Mutating a minibinder against a Hymenobacter DUF4381 protein

The target is a DUF4381 family protein from Hymenobacter, possibly a single domain of it.

Target sequence: MIPGLGLLLALVSRRQRNQAAENQLRRELLAHQRRELLHAQIPDLATARHAFGIHFDSLHQLLVHHDPAGLGPDAAASPLYPELARTLLYQLPKAATPEQRLGLLQQEIYLWFGRDVRPLEPDHALTQAFEAWQQSEYGQANQVAWS

Starting binder: MSKARYFKLIIRYIRGLPRRKRRILLRKVKQFAKRDKNGNGNPDDLEDVIELIKRFLKGPTKDLVIFLLKRFAQ

This is the structural model for those sequences.
Amino acid sequence: MIPGLGLLLALVSRRQRNQAAENQLRRELLAHQRRELLHAQIPDLATARHAFGIHFDSLHQLLVHHDPAGLGPDAAASPLYPELARTLLYQLPKAATPEQRLGLLQQEIYLWFGRDVRPLEPDHALTQAFEAWQQSEYGQANQVAWS
Amino acid sequence: MSKARYFKLIIRYIRGLPRRKRRILLRKVKQFAKRDKNGNGNPDDLEDVIELIKRFLKGPTKDLVIFLLKRFAQ
């Protein structure tokens, strides 16, 4: 073994891993701060369920069914998907286009699960279901309620 | 979901805490997980970690981490 070359390659690899780890910590800190800010400003879960009714229930069921976090059997019991529905319903009317509303869904998924989940591309089952939900009476009534 | 996946998600949310809180909570959760894996855990250990989570986390993030920790401990 040539210790000088092997050591140099190991040091370069360690520096790259350290920089990646620092970037991940910074992203997680920013995500935490954003979650705290958004959730402090949005009405609580009980208020959201009451205000949105079946629009909340339909969006919540859509999220549980597709389970983008990969919680498996725990998806229905988890507090995660009611909270995603809560934050989405208060943000969706502020987005002008269906594409911007899909972008909000993607942002919330990344905020809670990170970027190791599959992006919401047009062929993604959740993408297609969410777009169909937006066109349904359940998604359309939400848009009217906030306009 | 496996215990390893629950633990990975819990650690992810702890990493997002400010440095002091992150260091303290990460240590406590790792100690709990080690004792639980070795069969040395008890219900008071879980409740101690939950109380620390309630102190350092708020709102939906707190509720989610407690949920994941309880599933991890089962």

All the structures and outcomes here come from computation, and none has been measured in the lab.

With L17F, predicted binding deteriorates. The binder's L17 sits in a loop and only grazes the target's L29 and H32. A rigid aromatic ring may be hard to accommodate there, but the mutant can't be placed reliably on the target, so that is a guess.

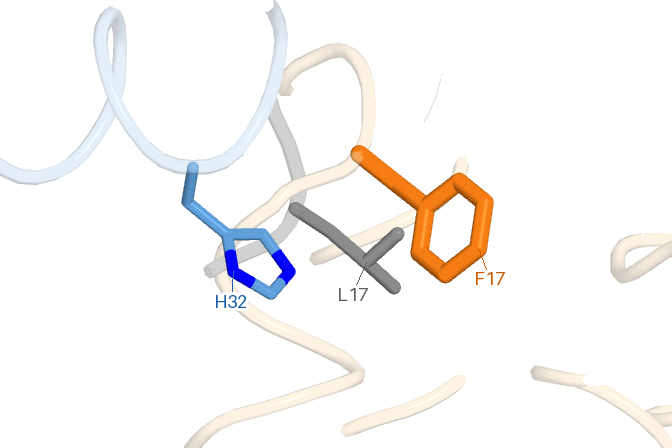
L17F near the target's H32, with the old side chain in gray, the new one in orange and the target in blue. Dashes in these pictures mark polar contacts in a single prediction; the discussion ignores those that don't recur across predictions.

The L17I plus F67L mutant is set against the starting design, and its predicted binding is far inferior. The binder's F67, in helix 4, lies against the target's D74, A77, S78 and P79, and leucine offers less flat surface to cover that stretch. Isoleucine's branch near the backbone could also disturb the loop. There is no trustworthy model of the complex, and either mutation could be responsible.

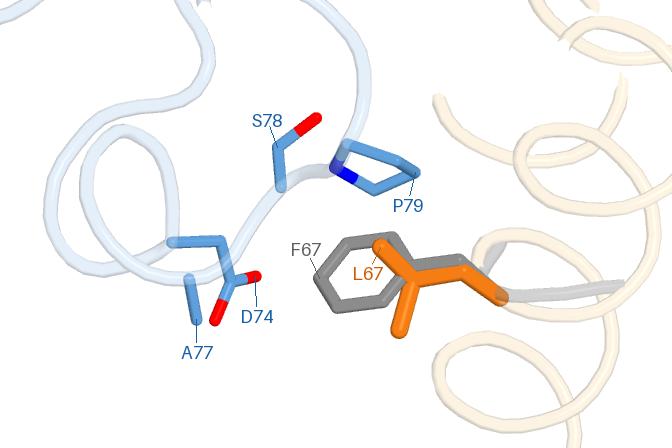
F67L, laid onto the earlier design's pose, with the target's D74, A77, S78 and P79.

Here's the takeaway for D48E: modelled binding improves. This position in the binder's helix 3 makes no lasting contact with the target before or after, so contacts don't explain the gain. Glutamate generally suits a helix better than aspartate, which might help the binder hold its shape. This mutant becomes the best design so far.

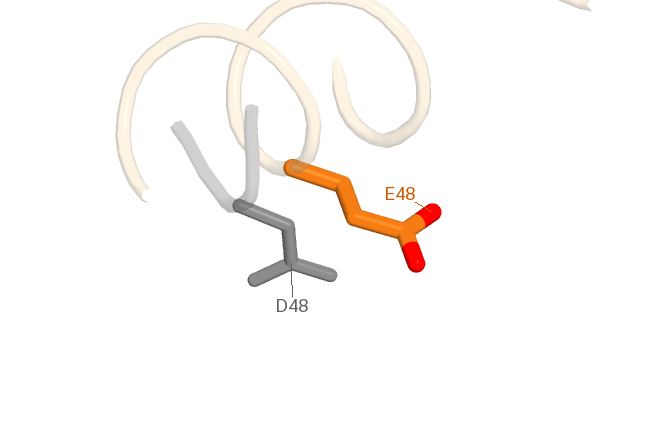
D48E, with no target residue close enough to draw.

For R22Y, the computed call is unfavorable. The binder's R22, in helix 2, rests against the target's L25, a contact arginine can make with its hydrocarbon stem. Tyrosine gives up both flexibility and charge, and its binding mode is uncertain.

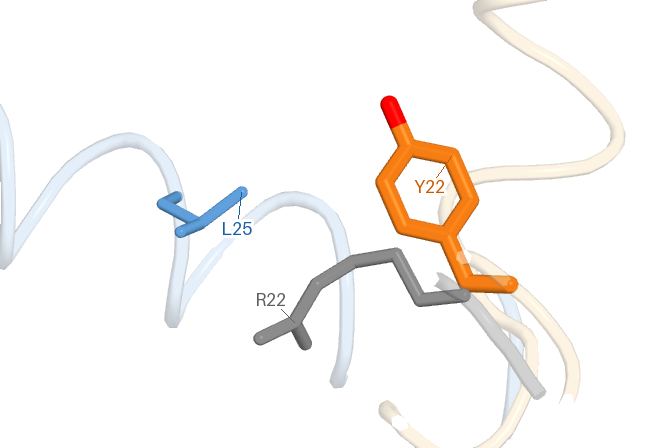
R22Y beside the target's L25.

Relative to the best design so far, R12K is predicted to disfavor complex formation. The binder's R12, in helix 1, leans on the target's E28, F113 and G114, forms a salt bridge with E28 and hydrogen bonds to the backbone of Y110 and L111. It also sits near the target's R35, a like charge. Lysine keeps the charge but lacks the broad, flat tip, so it may struggle to reproduce the packing and hydrogen bonds together. No dependable pose is available to check this.

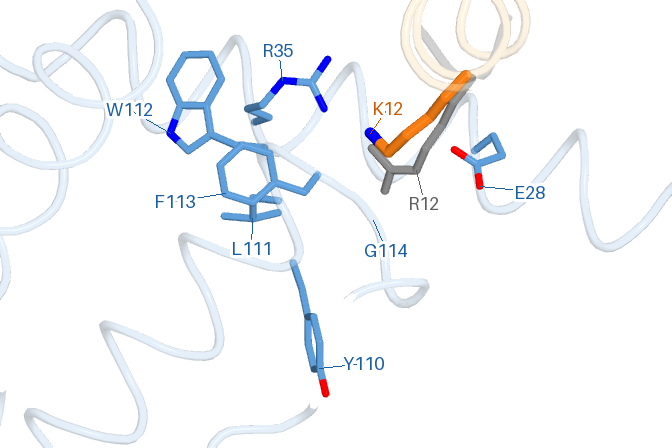
R12K among the target's E28, R35 and Y110 through G114.

As for L64E, the binder is expected to end up binding worse. Its L64, in helix 4, nestles against the target's P79, L80 and W112. The mutant's placement is unclear, but pressing a carboxylate into such a greasy patch would probably cost it hydration with little in return.

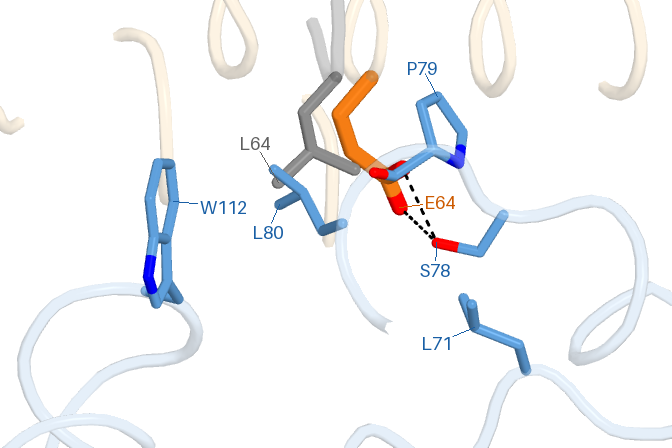
L64E with the target's L71, S78, P79, L80 and W112.

After M1Y, predicted binding remains comparable. The binder's first residue brushes the target's L71 as methionine and G70 as tyrosine. A loose chain end seems to contribute little either way, and methionine stays.

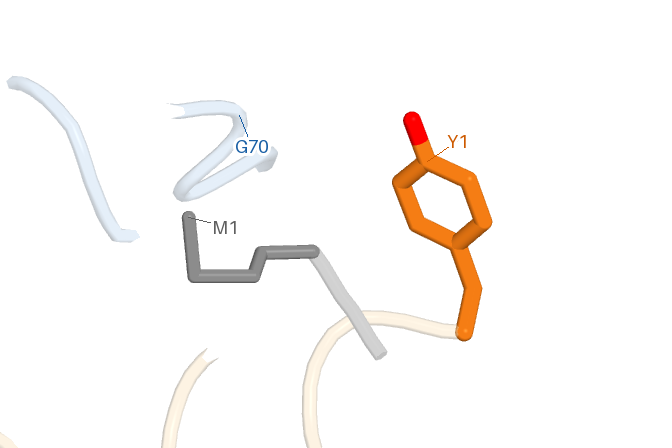
M1Y near the target's G70, with the old binder laid onto the new pose.

The R22I mutant is computed to be far inferior to the best design so far, and it yields no reliable pose. Isoleucine looks like a natural partner for the target's L25, yet both it and tyrosine fall short of arginine. I infer that the binder needs reach, flexibility or positive charge here more than added hydrophobicity.

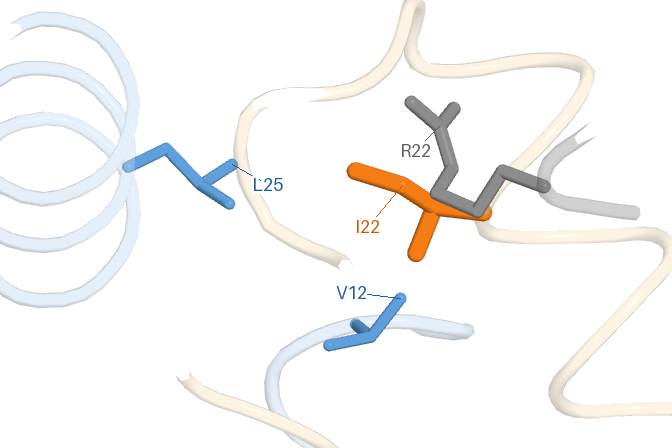
R22I with the target's V12 and L25.

For M1Y with G16R, the takeaway is that predicted binding deteriorates sharply. Since M1Y alone made little difference, suspicion falls on G16R. The binder's G16, at the end of helix 1, lies just within reach of the target's E28, L29 and H32. Arginine may crowd them or disturb the turn out of the helix, though the modelled complex is too uncertain to say.

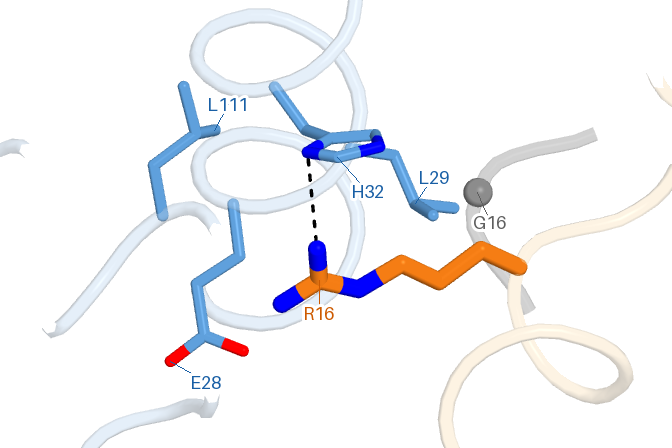
G16R with the target's E28, L29, H32 and L111.

On R5Y, the computed verdict is strongly unfavorable. The binder's R5, in helix 1, forms a salt bridge with the target's D116, which neutral tyrosine cannot do. Losing that pairing is a plausible cause, although no convincing pose emerges for the mutant.

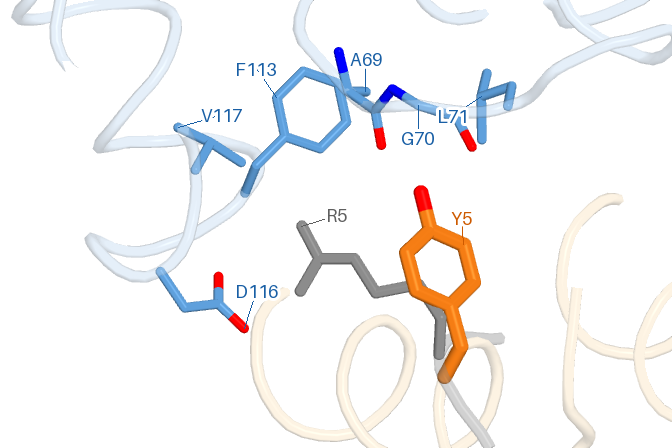
R5Y, laid onto the earlier design's pose, with the target's A69, G70, L71, F113, D116 and V117.

Together, L64A and F67W are predicted to favor complex formation. The binder's A64 touches only the target's L80, where leucine also reached P79 and W112. The binder's W67 covers D74 through P79 much as phenylalanine did and adds a hydrogen bond to the backbone of the target's A77, something its ring NH allows. The binder's L68 also settles against the target's L80. Shrinking one side chain while enlarging its neighbor may seat helix 4 better, but this comparison can't divide the credit. Both mutations join D48E in the best design so far.

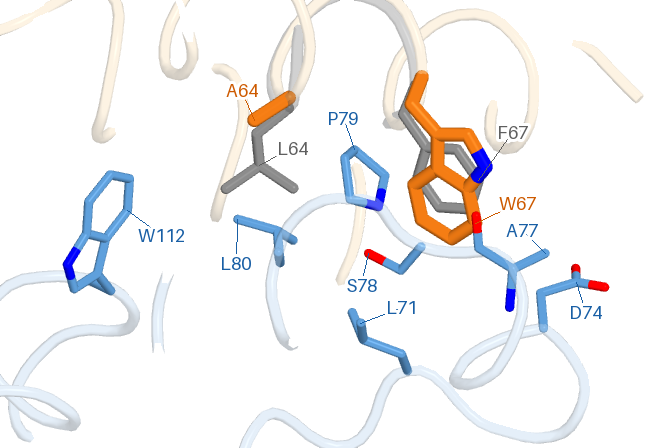
L64A and F67W with the target's L71, D74, A77, S78, P79, L80 and W112.

With R12Y, the binder ends up binding far better in the model. Tyrosine keeps the hydrogen bonds to the backbone of the target's Y110 and L111 and the packing against F113 and G114. It gives up the salt bridge with E28, but it hydrogen bonds to R35, where arginine brought a like charge. Turning that repulsion into an attraction probably explains much of the gain. It comes even though the binder's R5 loses a hydrogen bond to the target's F113 backbone and the binder's R71 loses its packing against the target's D74. Y12 is carried forward.

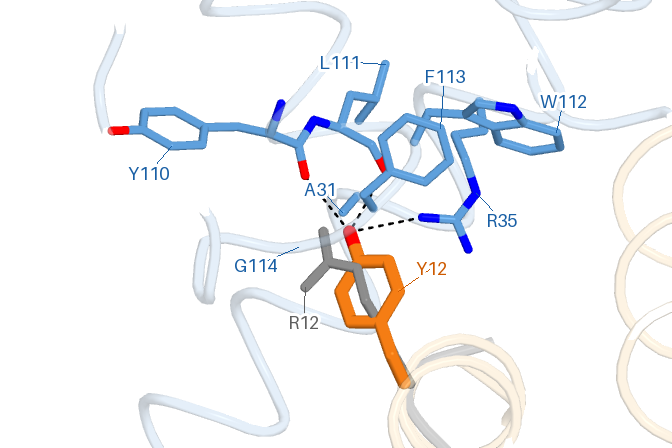
R12Y with the target's A31, R35 and Y110 through G114.

After the reversion A64L, predicted binding deteriorates. In the current design, the binder's A64 contacts the target's L80 and W112, and leucine adds P79. The binder's S2 also gains a hydrogen bond to the target's L71 backbone and its R5 meets G70, but its P60 loses touch with the target's H39. The bigger side chain may nudge helix 4 out of position. Alongside W67 and Y12, then, alanine is preferred despite making less contact, and it stays.

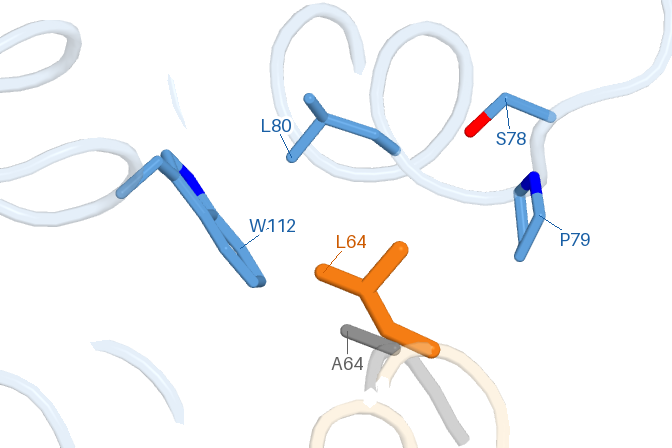
A64L with the target's S78, P79, L80 and W112.

Set against the best design so far, the L9W plus T61H mutant has far inferior predicted binding. In the binder's helix 1, L9 rests on the target's F113, while W9 also reaches A69 and L71 and hydrogen bonds to the F113 backbone. In helix 4, T61 hydrogen bonds to the target's E36, whereas H61 presses against R35, E36 and W112 and hydrogen bonds to H39.

The binder's W67 and R71 gain packing too. However, its Y6 leaves the target's L71 for a hydrogen bond with D74, and its R15 no longer lies against the target's E28. The added bulk may displace better contacts than it creates, though neither mutation can be singled out.

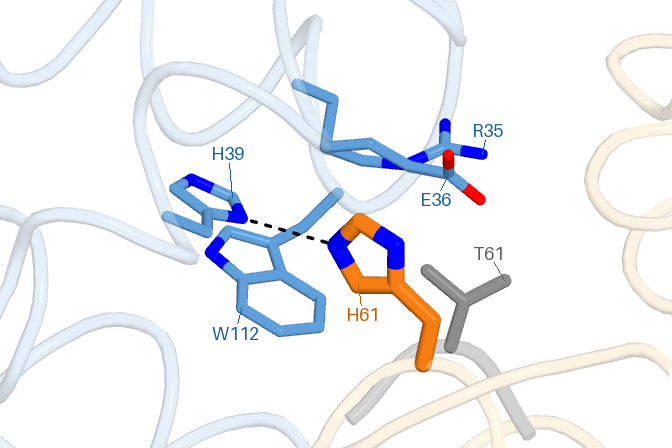
T61H with the target's R35, E36, H39 and W112.

The takeaway for Y6F is a steep drop in expected binding. The binder's Y6, in helix 1, sits against the target's L71 and hydrogen bonds to its backbone. Phenylalanine removes only the hydroxyl, yet the complex can no longer be modelled with confidence, which suggests that this hydrogen bond is an important anchor.

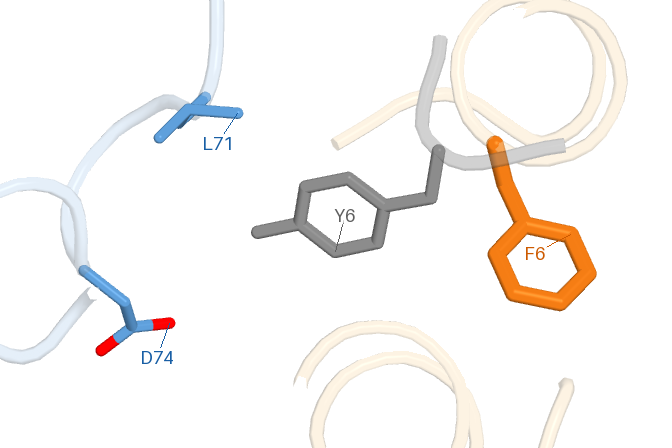
Y6F with the target's L71 and D74.

For Y12V, the predicted call is strongly unfavorable. Valine still touches the target's F113 and G114, but the hydrogen bonds to R35, Y110 and L111 are gone. The binder's Y13 loses its contact with the target's R35 and its hydrogen bond to the W112 backbone, and the binder's Y6 switches its hydrogen bond from the target's L71 to D74. New contacts from the binder's Y13 and R15 to the target's L80 and H32, respectively, don't compensate. Position 12 apparently needs a long side chain with a polar tip.

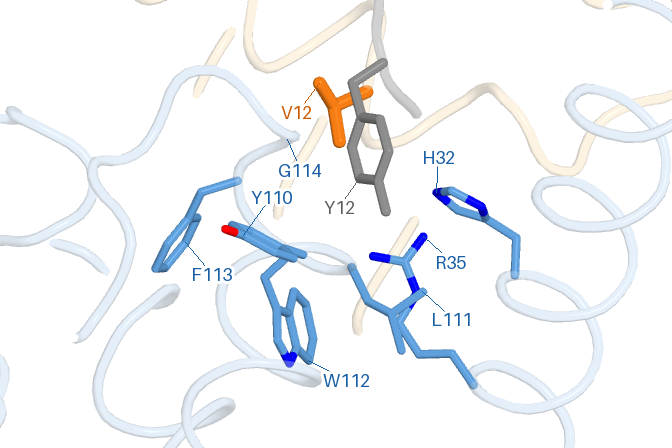
Y12V with the target's H32, R35 and Y110 through G114.

The best design overall carries R12Y, D48E, L64A and F67W. It is predicted to bind far better than the start, with a confidently modelled interface.

Final binder: MSKARYFKLIIYYIRGLPRRKRRILLRKVKQFAKRDKNGNGNPDDLEEVIELIKRFLKGPTKDAVIWLLKRFAQ

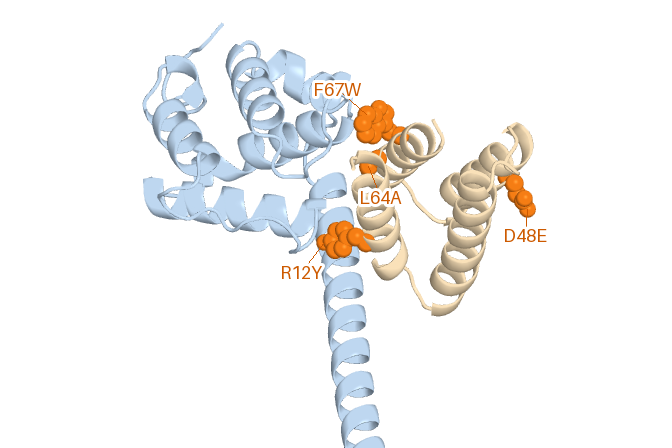
The final complex, with the target in pale blue, the binder in pale orange and the changed side chains as orange spheres.

So what does this target want? The predictions favor an interface carried by the binder's helices 1 and 4. In helix 1, tyrosine at 12 serves the target's R35 and the Y110 and L111 backbone, tyrosine at 6 holds the target's L71, and arginine at 5 pairs with the target's D116. The binder's K8, L9, Y13 and R15 add contacts with the target's D116, F113, W112 and E28, respectively, though none was varied alone.

In helix 4, the models favor a small nonpolar residue at 64, against the target's L80 and W112, together with tryptophan at 67 across the target's D74 to P79 stretch. Away from these helices, they prefer arginine at binder position 22 and glutamate at 48.

The predictions argue against removing the hydroxyl at binder position 6, putting lysine or valine at 12, placing an acid at 64, or replacing arginine at 5 or 22 with the neutral residues tried. Extra bulk at 16 or 17, or at 9 and 61 together, also fares poorly, even where it creates more contact.